# Nanobody variants against a bacterial ryanodine receptor

The target was the bacterial ryanodine receptor Ryr, possibly a single domain of it.

Target sequence: MKETYTPQSVDTSKINLPGSIMELVELLAQNSHDIWAQRRIQEGWTFGTSRDDVNKKHPCLVPYQQLPESEKEYDRDSVTATIKVIIALGYVIEKRKETFNDKKLHRFT

Starting nanobody (VHH), numbered sequentially along the chain: QLQLVESGGGLVQAGGSMRLSCAASRNILLFSMGWHRQAPGKQRELVAKILNREINYADSVKGRFTISRDNTKNTVYLQMNSLKVEDTAVYYCAAYDAATKILYWGQGTQVTVSS

Modelled complex:
């Protein structure tokens, strides 16, 4: 019998992300884009309106906020998939509360 | 660098079913795959997309259409059930490469739903 590698990802079909997580999805999507862009820039790529592999031009070498929504959705999809696995594996995601002594008021304390 | 070829389109009566296939010229494991459609006089719209096990459908097709893929055959499918006249469109296969942020399109296949 010939063995075949059959990847088995975590079943996330019952995971629905709460609205409070959507802000996190957006921040992570932006960060993922920025990391991608940093690598391209380090490799000599610059912005161009069309992809040009010879001259290393790429239309997505712009700030995340300037990407078309269709491009942002690809980043969001990837982040969303990962977060659902984290939750399906039994973890919780909580934002740490800021205290009164946080940086905004540090000069008075 | 990636070629996508759709097949399976044609004429079908309303209420019928049809299965579209999209054969990729190479491994699609790392691509976000999807189906889009463009009806006459309208803009191209997303129908369904799949990344790993994350599947998203347009509201207009939920419960009637199913996207799937077979990575061993480098093929993506769209099973369309309970077809309506408004599903008439050219259907395009799409593949998104996150590493390069390049979106690839197939040539499209015509689906016509008659009353």
């Amino acid at each position: 019998m010939k063995e075949t590698y059959t990847p088995q990802s975590v079943d996330t079909s019952k995971i629905n992300l709460p609205g409070s997580i959507m802000e996190l999805v957006e921040l992570l999507a932006q960060n993922s884009h920025d990391i991608w862009a940093q690598r391209r820039i380090q490799e000599g790529w610059t912005f161009g309106t069309s992809r040009d592999d010879v001259n290393k031009k790429h239309p997505c070498l712009v700030p995340y906020q300037q990407l078309p929504e269709s491009e942002k959705e690809y980043d969001r999809d990837s982040v969303t998939a990962t977060i659902k696995v984290i939750i399906a594996l039994g973890y919780v995601i909580e934002k740490r509360k800021e205290t009164f002594n946080d940086k905004k008021l540090h000069r008075f304390t | 660098q990636l070629q996508l070829v759709e097949s399976g389109g044609g004429l079908v009566q309303a209420g019928g079913s049809m299965r579209l296939s999209c054969a990729a010229s190479r491994n699609i494991l790392l691509f976000s795959m999807g189906w889009h459609r463009q009806a006459p006089g309208k803009q191209r719209e997303l129908v369904a997309k799949i990344l790993n096990r994350e599947i998203n459908y347009a509201d207009s097709v939920k419960g009637r259409f199913t996207i799937s893929r077979d990575n061993t055959k480098n093929t993506v499918y769209l099973q369309m059930n309970s077809l309506k006249v408004e599903d008439t469109a050219v259907y395009y296969c799409a593949a998104y490469d996150a590493a390069t942020k390049i979106l690839y399109w197939g040539q499209g296949t015509q689906v016509t739903v008659s009353s």

All binding outcomes here rest on computed assessments of predicted structures, not on measurements.

## R53→H/I102→V

Combining R53→H in CDR2 with I102→V in CDR3 gave a large predicted gain over the starting nanobody, which could not be placed reliably on the target. H53 hydrogen-bonded to the backbone of target V10 and lay against D11, while V102 met target R51. The smaller side chains may have fitted these loops better, though neither mutation was tested alone. This variant became the baseline.

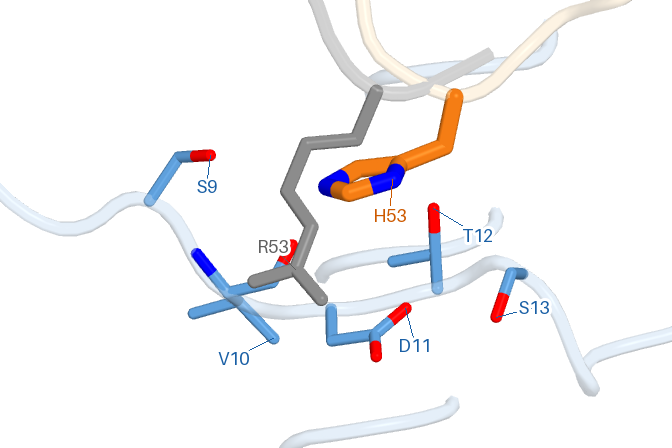
R53→H beside target residues S9 to S13, with the old side chain in gray, the new one in orange and the target in blue. Each close-up shows one of several predicted models, with close polar atoms joined by dashes; the text counts only contacts that most of the models share.

## E54→D

With E54→D in CDR2, the variant scored below the baseline and was dropped. Aspartate kept the salt bridge to target K84 but lost glutamate's packing against T80, A81 and K84, probably because it is one methylene shorter. Binder S32 and L51 also lost their contacts, although binder L103 now reached target Y74.

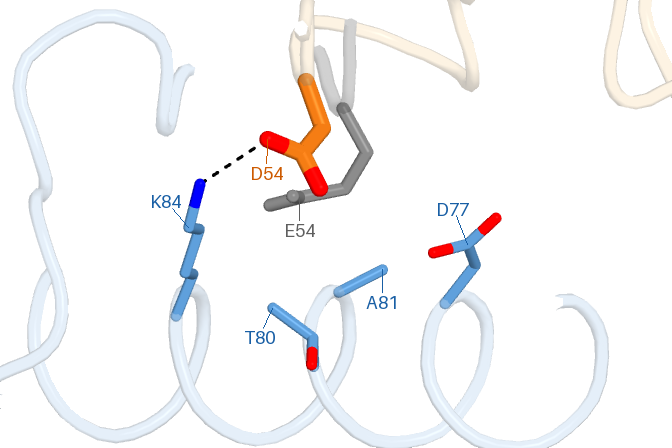
E54→D with target D77, T80, A81 and K84.

## K101→N

The CDR3 mutation K101→N was predicted to impair binding severely. The lysine had formed a salt bridge with target D75, hydrogen-bonded to H33 and rested against W36 and C60, while its backbone bonded to H58. Asparagine left no credible binding mode, plausibly because it lacks both the charge and the long aliphatic stem. K101 stayed.

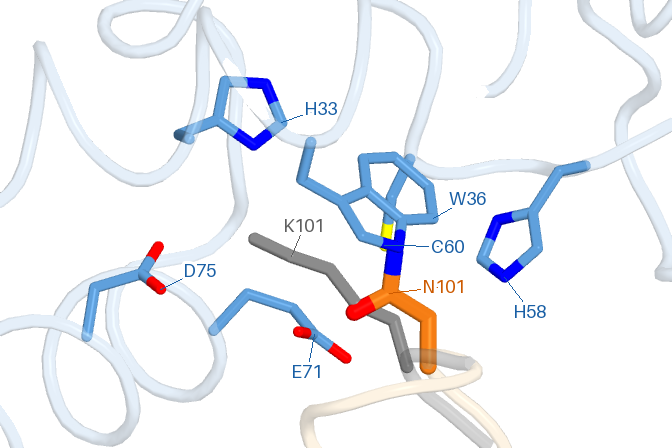
K101→N superimposed on the baseline pose, among target H33, W36, H58, C60 and D75.

## E54→S/K101→T

Pairing E54→S with K101→T brought a large predicted loss, and neither was kept. The pair removed the charges that had engaged target K84 and D75, and the nanobody's placement became uncertain. Losing K101 may have been enough, given the asparagine result, but the share due to E54→S could not be separated.

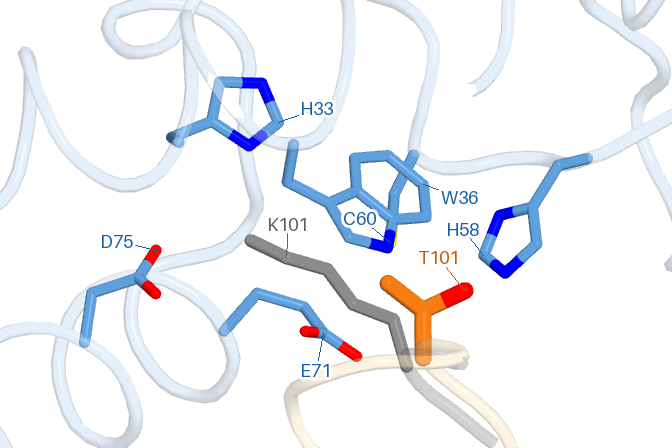
K101→T overlaid on the baseline pose, with target H33, W36, C60 and D75.

## A98→F/K101→V

The CDR3 variant A98→F/K101→V scored far below the baseline and was set aside. A98 had only grazed target W36, whereas K101 had been extensively engaged, and the variant yielded no dependable complex. Short, nonpolar valine could hardly replace lysine's polar interactions, so the result said little about phenylalanine at 98.

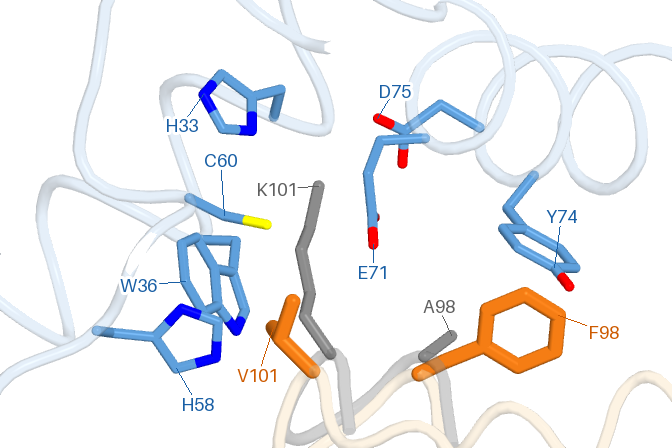
A98→F/K101→V superimposed on the baseline pose, near target H33, W36, Y74 and D75.

## L51→R

A large predicted loss followed L51→R in CDR2. Leucine had sat against D77 and S78 on a target helix, and with arginine the nanobody had no well-defined position. Although D77 offered an opposite charge, the longer, more polar side chain may have been hard to accommodate. L51 was retained.

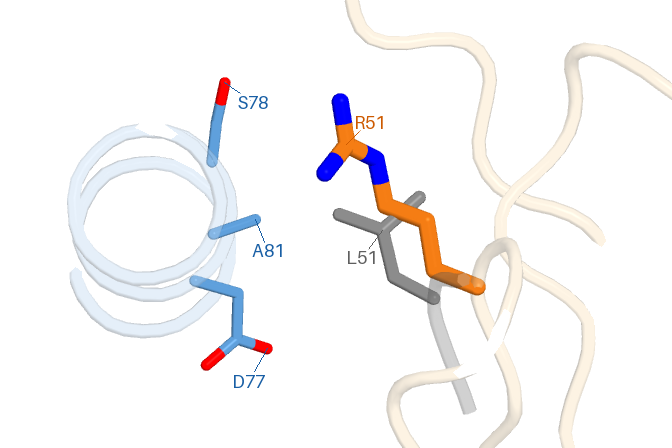
L51→R facing target D77, S78 and A81.

## Y96→K

In CDR3, Y96→K was predicted to impair binding and was not adopted. Tyrosine had hydrogen-bonded to target E71 and leaned on both E71 and Y74. Lysine formed a salt bridge with E71 and still touched Y74, but a flexible charged chain apparently made up only partly for the ring and its hydroxyl.

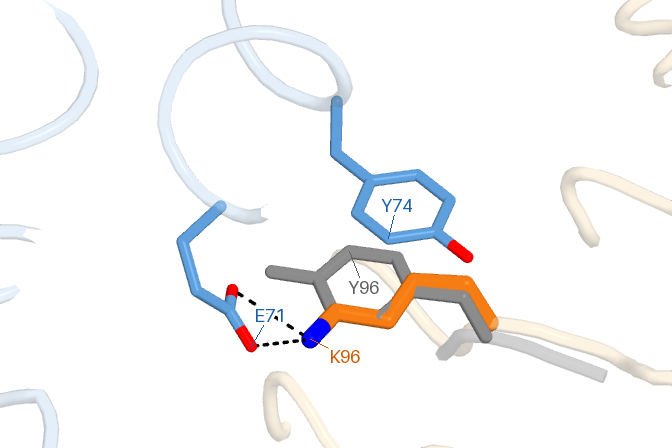
Y96→K with target E71 and Y74.

## H53→G

The H53→G variant scored below the baseline, so histidine stayed. Glycine made no consistent contact, giving up the hydrogen bond to the target's V10 backbone and the packing against D11. Binder E54 also lost touch with target A81. This suggested that histidine contributed something of its own beyond replacing arginine.

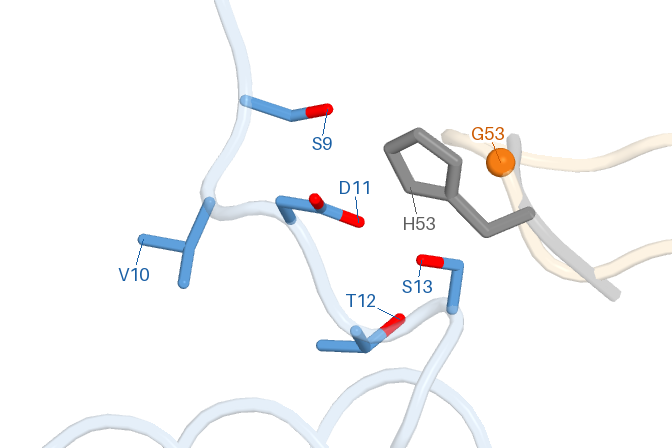
H53→G alongside target residues S9 to S13.

## Y96→F

Y96→F produced a large predicted loss and was discarded. It removed only the hydroxyl suited to bonding with target E71, yet no reliable binding mode remained. Since lysine had engaged E71 and cost less, a polar partner for that carboxylate seemed more important here than an aromatic ring.

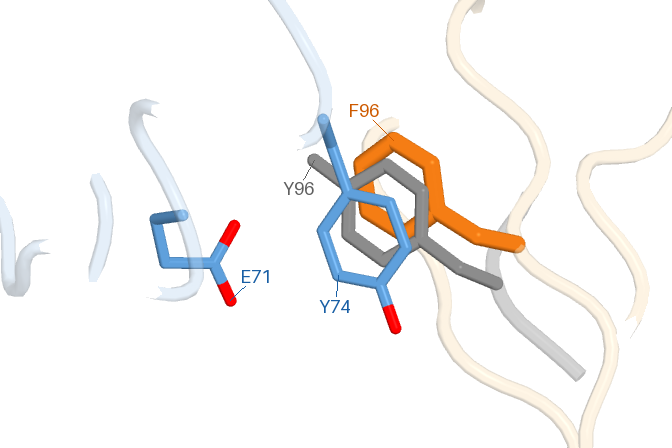
Y96→F beside target E71 and Y74.

## S32→K

The CDR1 mutation S32→K was predicted to impair binding sharply. Serine had nestled against target Y74, whereas the lysine variant could not be positioned with confidence. There may have been too little room for a long, charged side chain beside that ring. The baseline was unchanged.

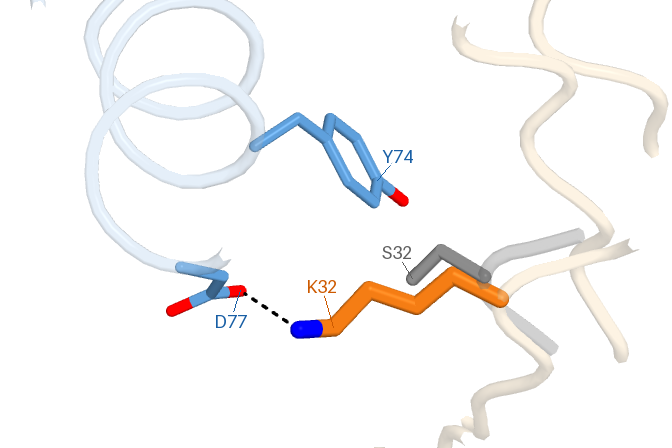
S32→K near target Y74 and D77.

## L51→F/K101→L

Together, L51→F and K101→L scored far below the baseline, and both were rejected. No convincing complex emerged. Phenylalanine added bulk where L51 had met target D77 and S78, while leucine at 101 could not reproduce lysine's bonds to target H33 and D75. Either could have been responsible, although every variant lacking K101 had fared similarly.

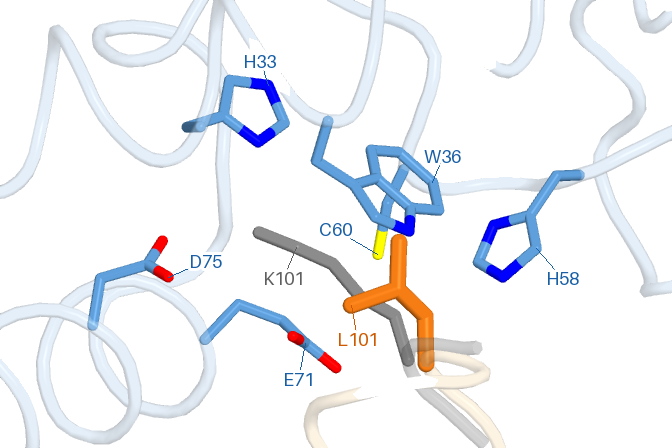
K101→L overlaid on the baseline pose, among target H33, W36, C60 and D75.

## L29→Y

L29→Y in CDR1 was predicted to improve binding. Neither leucine nor tyrosine touched the target consistently, so the contacts did not explain the gain. An effect on loop shape was possible but unproven. Y29 joined H53 and V102 in the baseline.

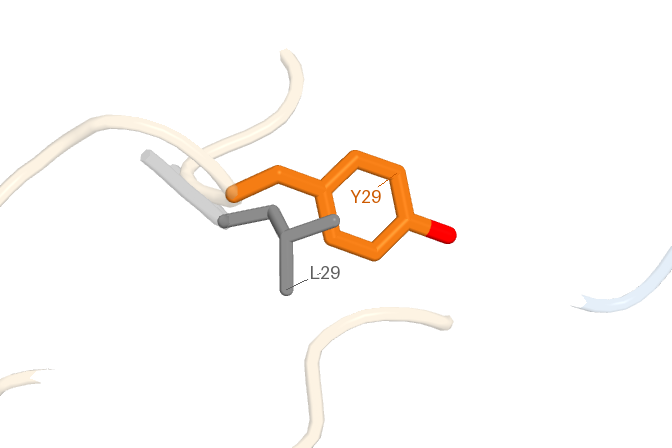
L29→Y, with no target residue near enough to be shown.

## K49→N/T100→F

Introducing K49→N in CDR2 and T100→F in CDR3 led to a large predicted loss, and neither was carried forward. At 49, a salt bridge to target D77 became a hydrogen bond, while position 100 kept its backbone bond to target H58. The backbone of binder A99 gained a bond to target R40, and binder E54 lost contact with target T80. The missing charge pair was a plausible cause, but phenylalanine's bulk could also have contributed.

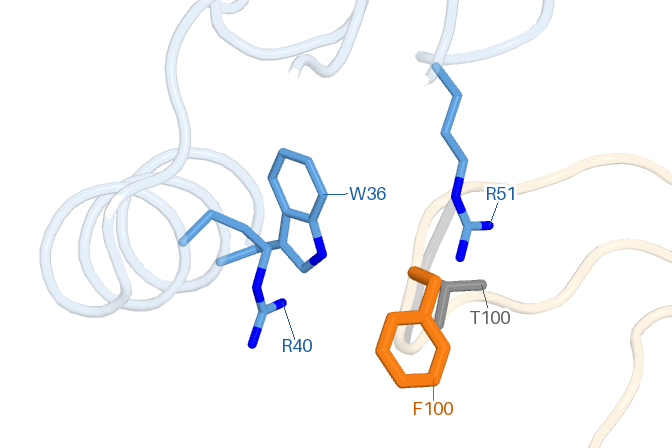
T100→F with target W36, R40 and R51.

## A98→F

On its own, A98→F gave a predicted gain and entered the baseline. Where alanine had merely brushed target W36, phenylalanine packed against target Y74 and S78, probably covering helix surface that a methyl group could not reach. This pointed to K101→V as the likely liability in the earlier pairing, although that variant had also lacked Y29.

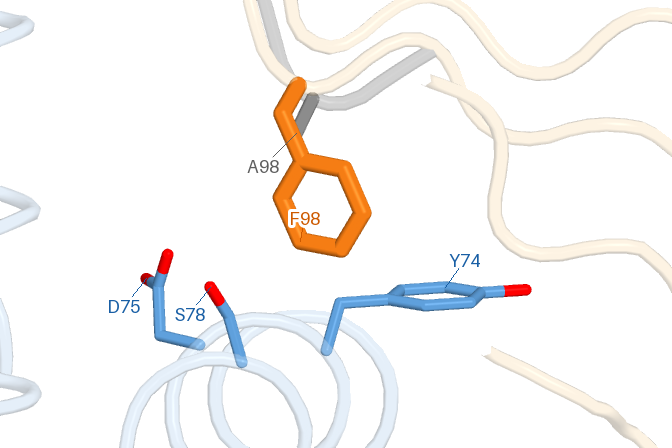
A98→F beside target Y74, D75 and S78.

## S32→T

The S32→T variant scored below the baseline, and serine was kept. Both residues touched target Y74, so the contacts offered no clear reason. Taken with the heavier loss for lysine, the result suggested a tight site where even an added methyl group carried a cost.

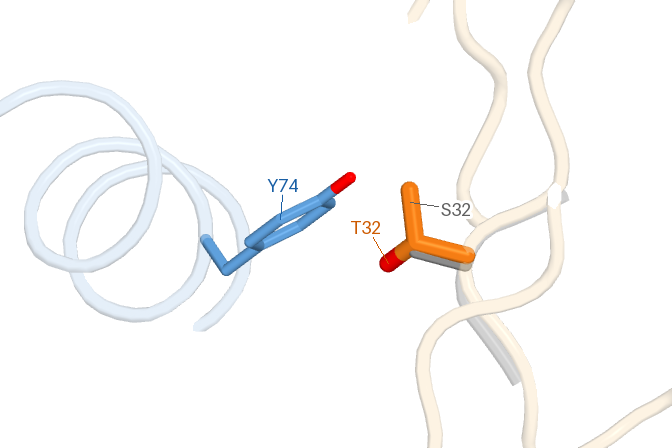
S32→T next to target Y74.

## E54→W

E54→W came out as a predicted loss and was not retained. Tryptophan lay against target D77, T80 and K84 but gave up the A81 contact and the K84 salt bridge. Binder N52 and H53 gained packing against target S9, and H53 exchanged its bond to the V10 backbone for one to the S9 backbone. Aspartate had offered charge without packing and tryptophan packing without charge, so glutamate was probably preferred for supplying both.

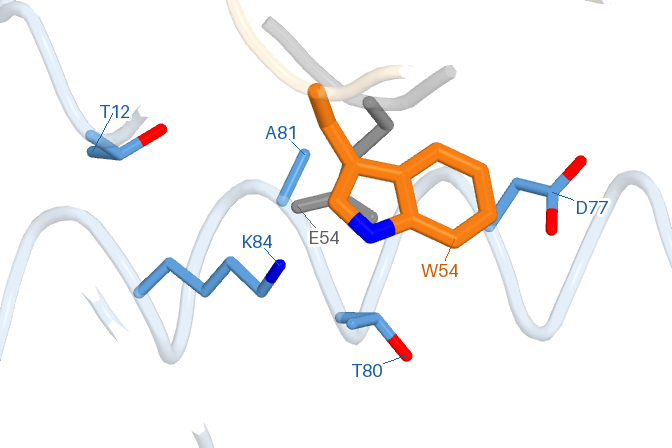
E54→W with target T12, D77, T80, A81 and K84.

## H53→G with Y29 and F98 present

Repeated on the updated baseline, H53→G was again predicted to impair binding. Histidine here hydrogen-bonded to target S9 as well as the V10 backbone and rested against D11, whereas glycine only skimmed target T12. The matching results in both backgrounds supported a direct role for the imidazole, and H53 remained.

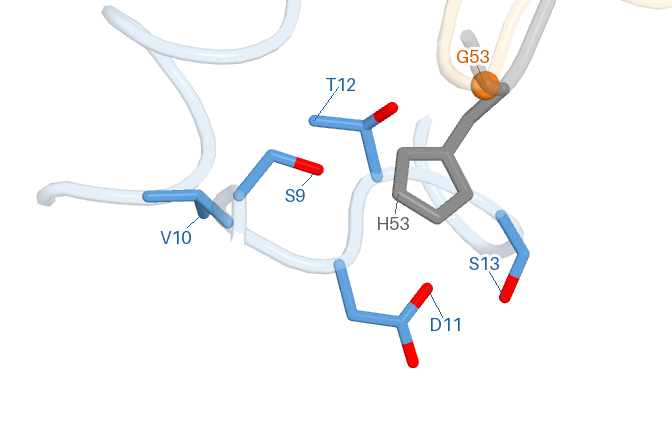
H53→G beside target S9, V10, D11, T12 and S13.

## What the predictions favor

The best design carried L29→Y/R53→H/A98→F/I102→V. It scored far above the starting nanobody and had a confidently predicted interface.

Final sequence: QLQLVESGGGLVQAGGSMRLSCAASRNIYLFSMGWHRQAPGKQRELVAKILNHEINYADSVKGRFTISRDNTKNTVYLQMNSLKVEDTAVYYCAAYDFATKVLYWGQGTQVTVSS

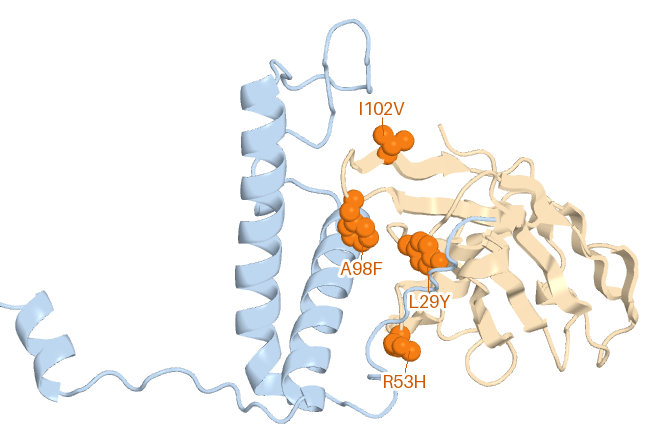
The whole final complex, with the target in pale blue, the nanobody in pale orange and the side chains that differ from the start as orange spheres.

In CDR3, the predictions favor lysine at 101, whose length and charge suit the site formed by target H33, W36, C60 and D75. They also favor tyrosine at 96, with its hydroxyl available to target E71, and phenylalanine at 98 against target Y74 and S78. The backbone of binder residues 99 to 101 bonds to target W36 and H58, which argues for preserving the loop's shape, while binder V102 adds a contact with target R51.

In CDR2, the preferred residues are histidine at 53 for the target's S9 to D11 loop, leucine at 51 against target D77 and S78, and glutamate at 54 for both packing and pairing with target K84. Lysine at 49 opposite target D77 also looks worth keeping, though it was never changed alone. In CDR1, the predictions favor a small serine at 32 and, for unexplained reasons, tyrosine at 29.

They weigh against short or uncharged replacements for K101, extra bulk at 32, arginine at 51, glycine at 53, and loss of either reach or charge at 54. Even conservative mutations call for caution at this interface, since E54→D, S32→T and especially Y96→F were all predicted to impair binding.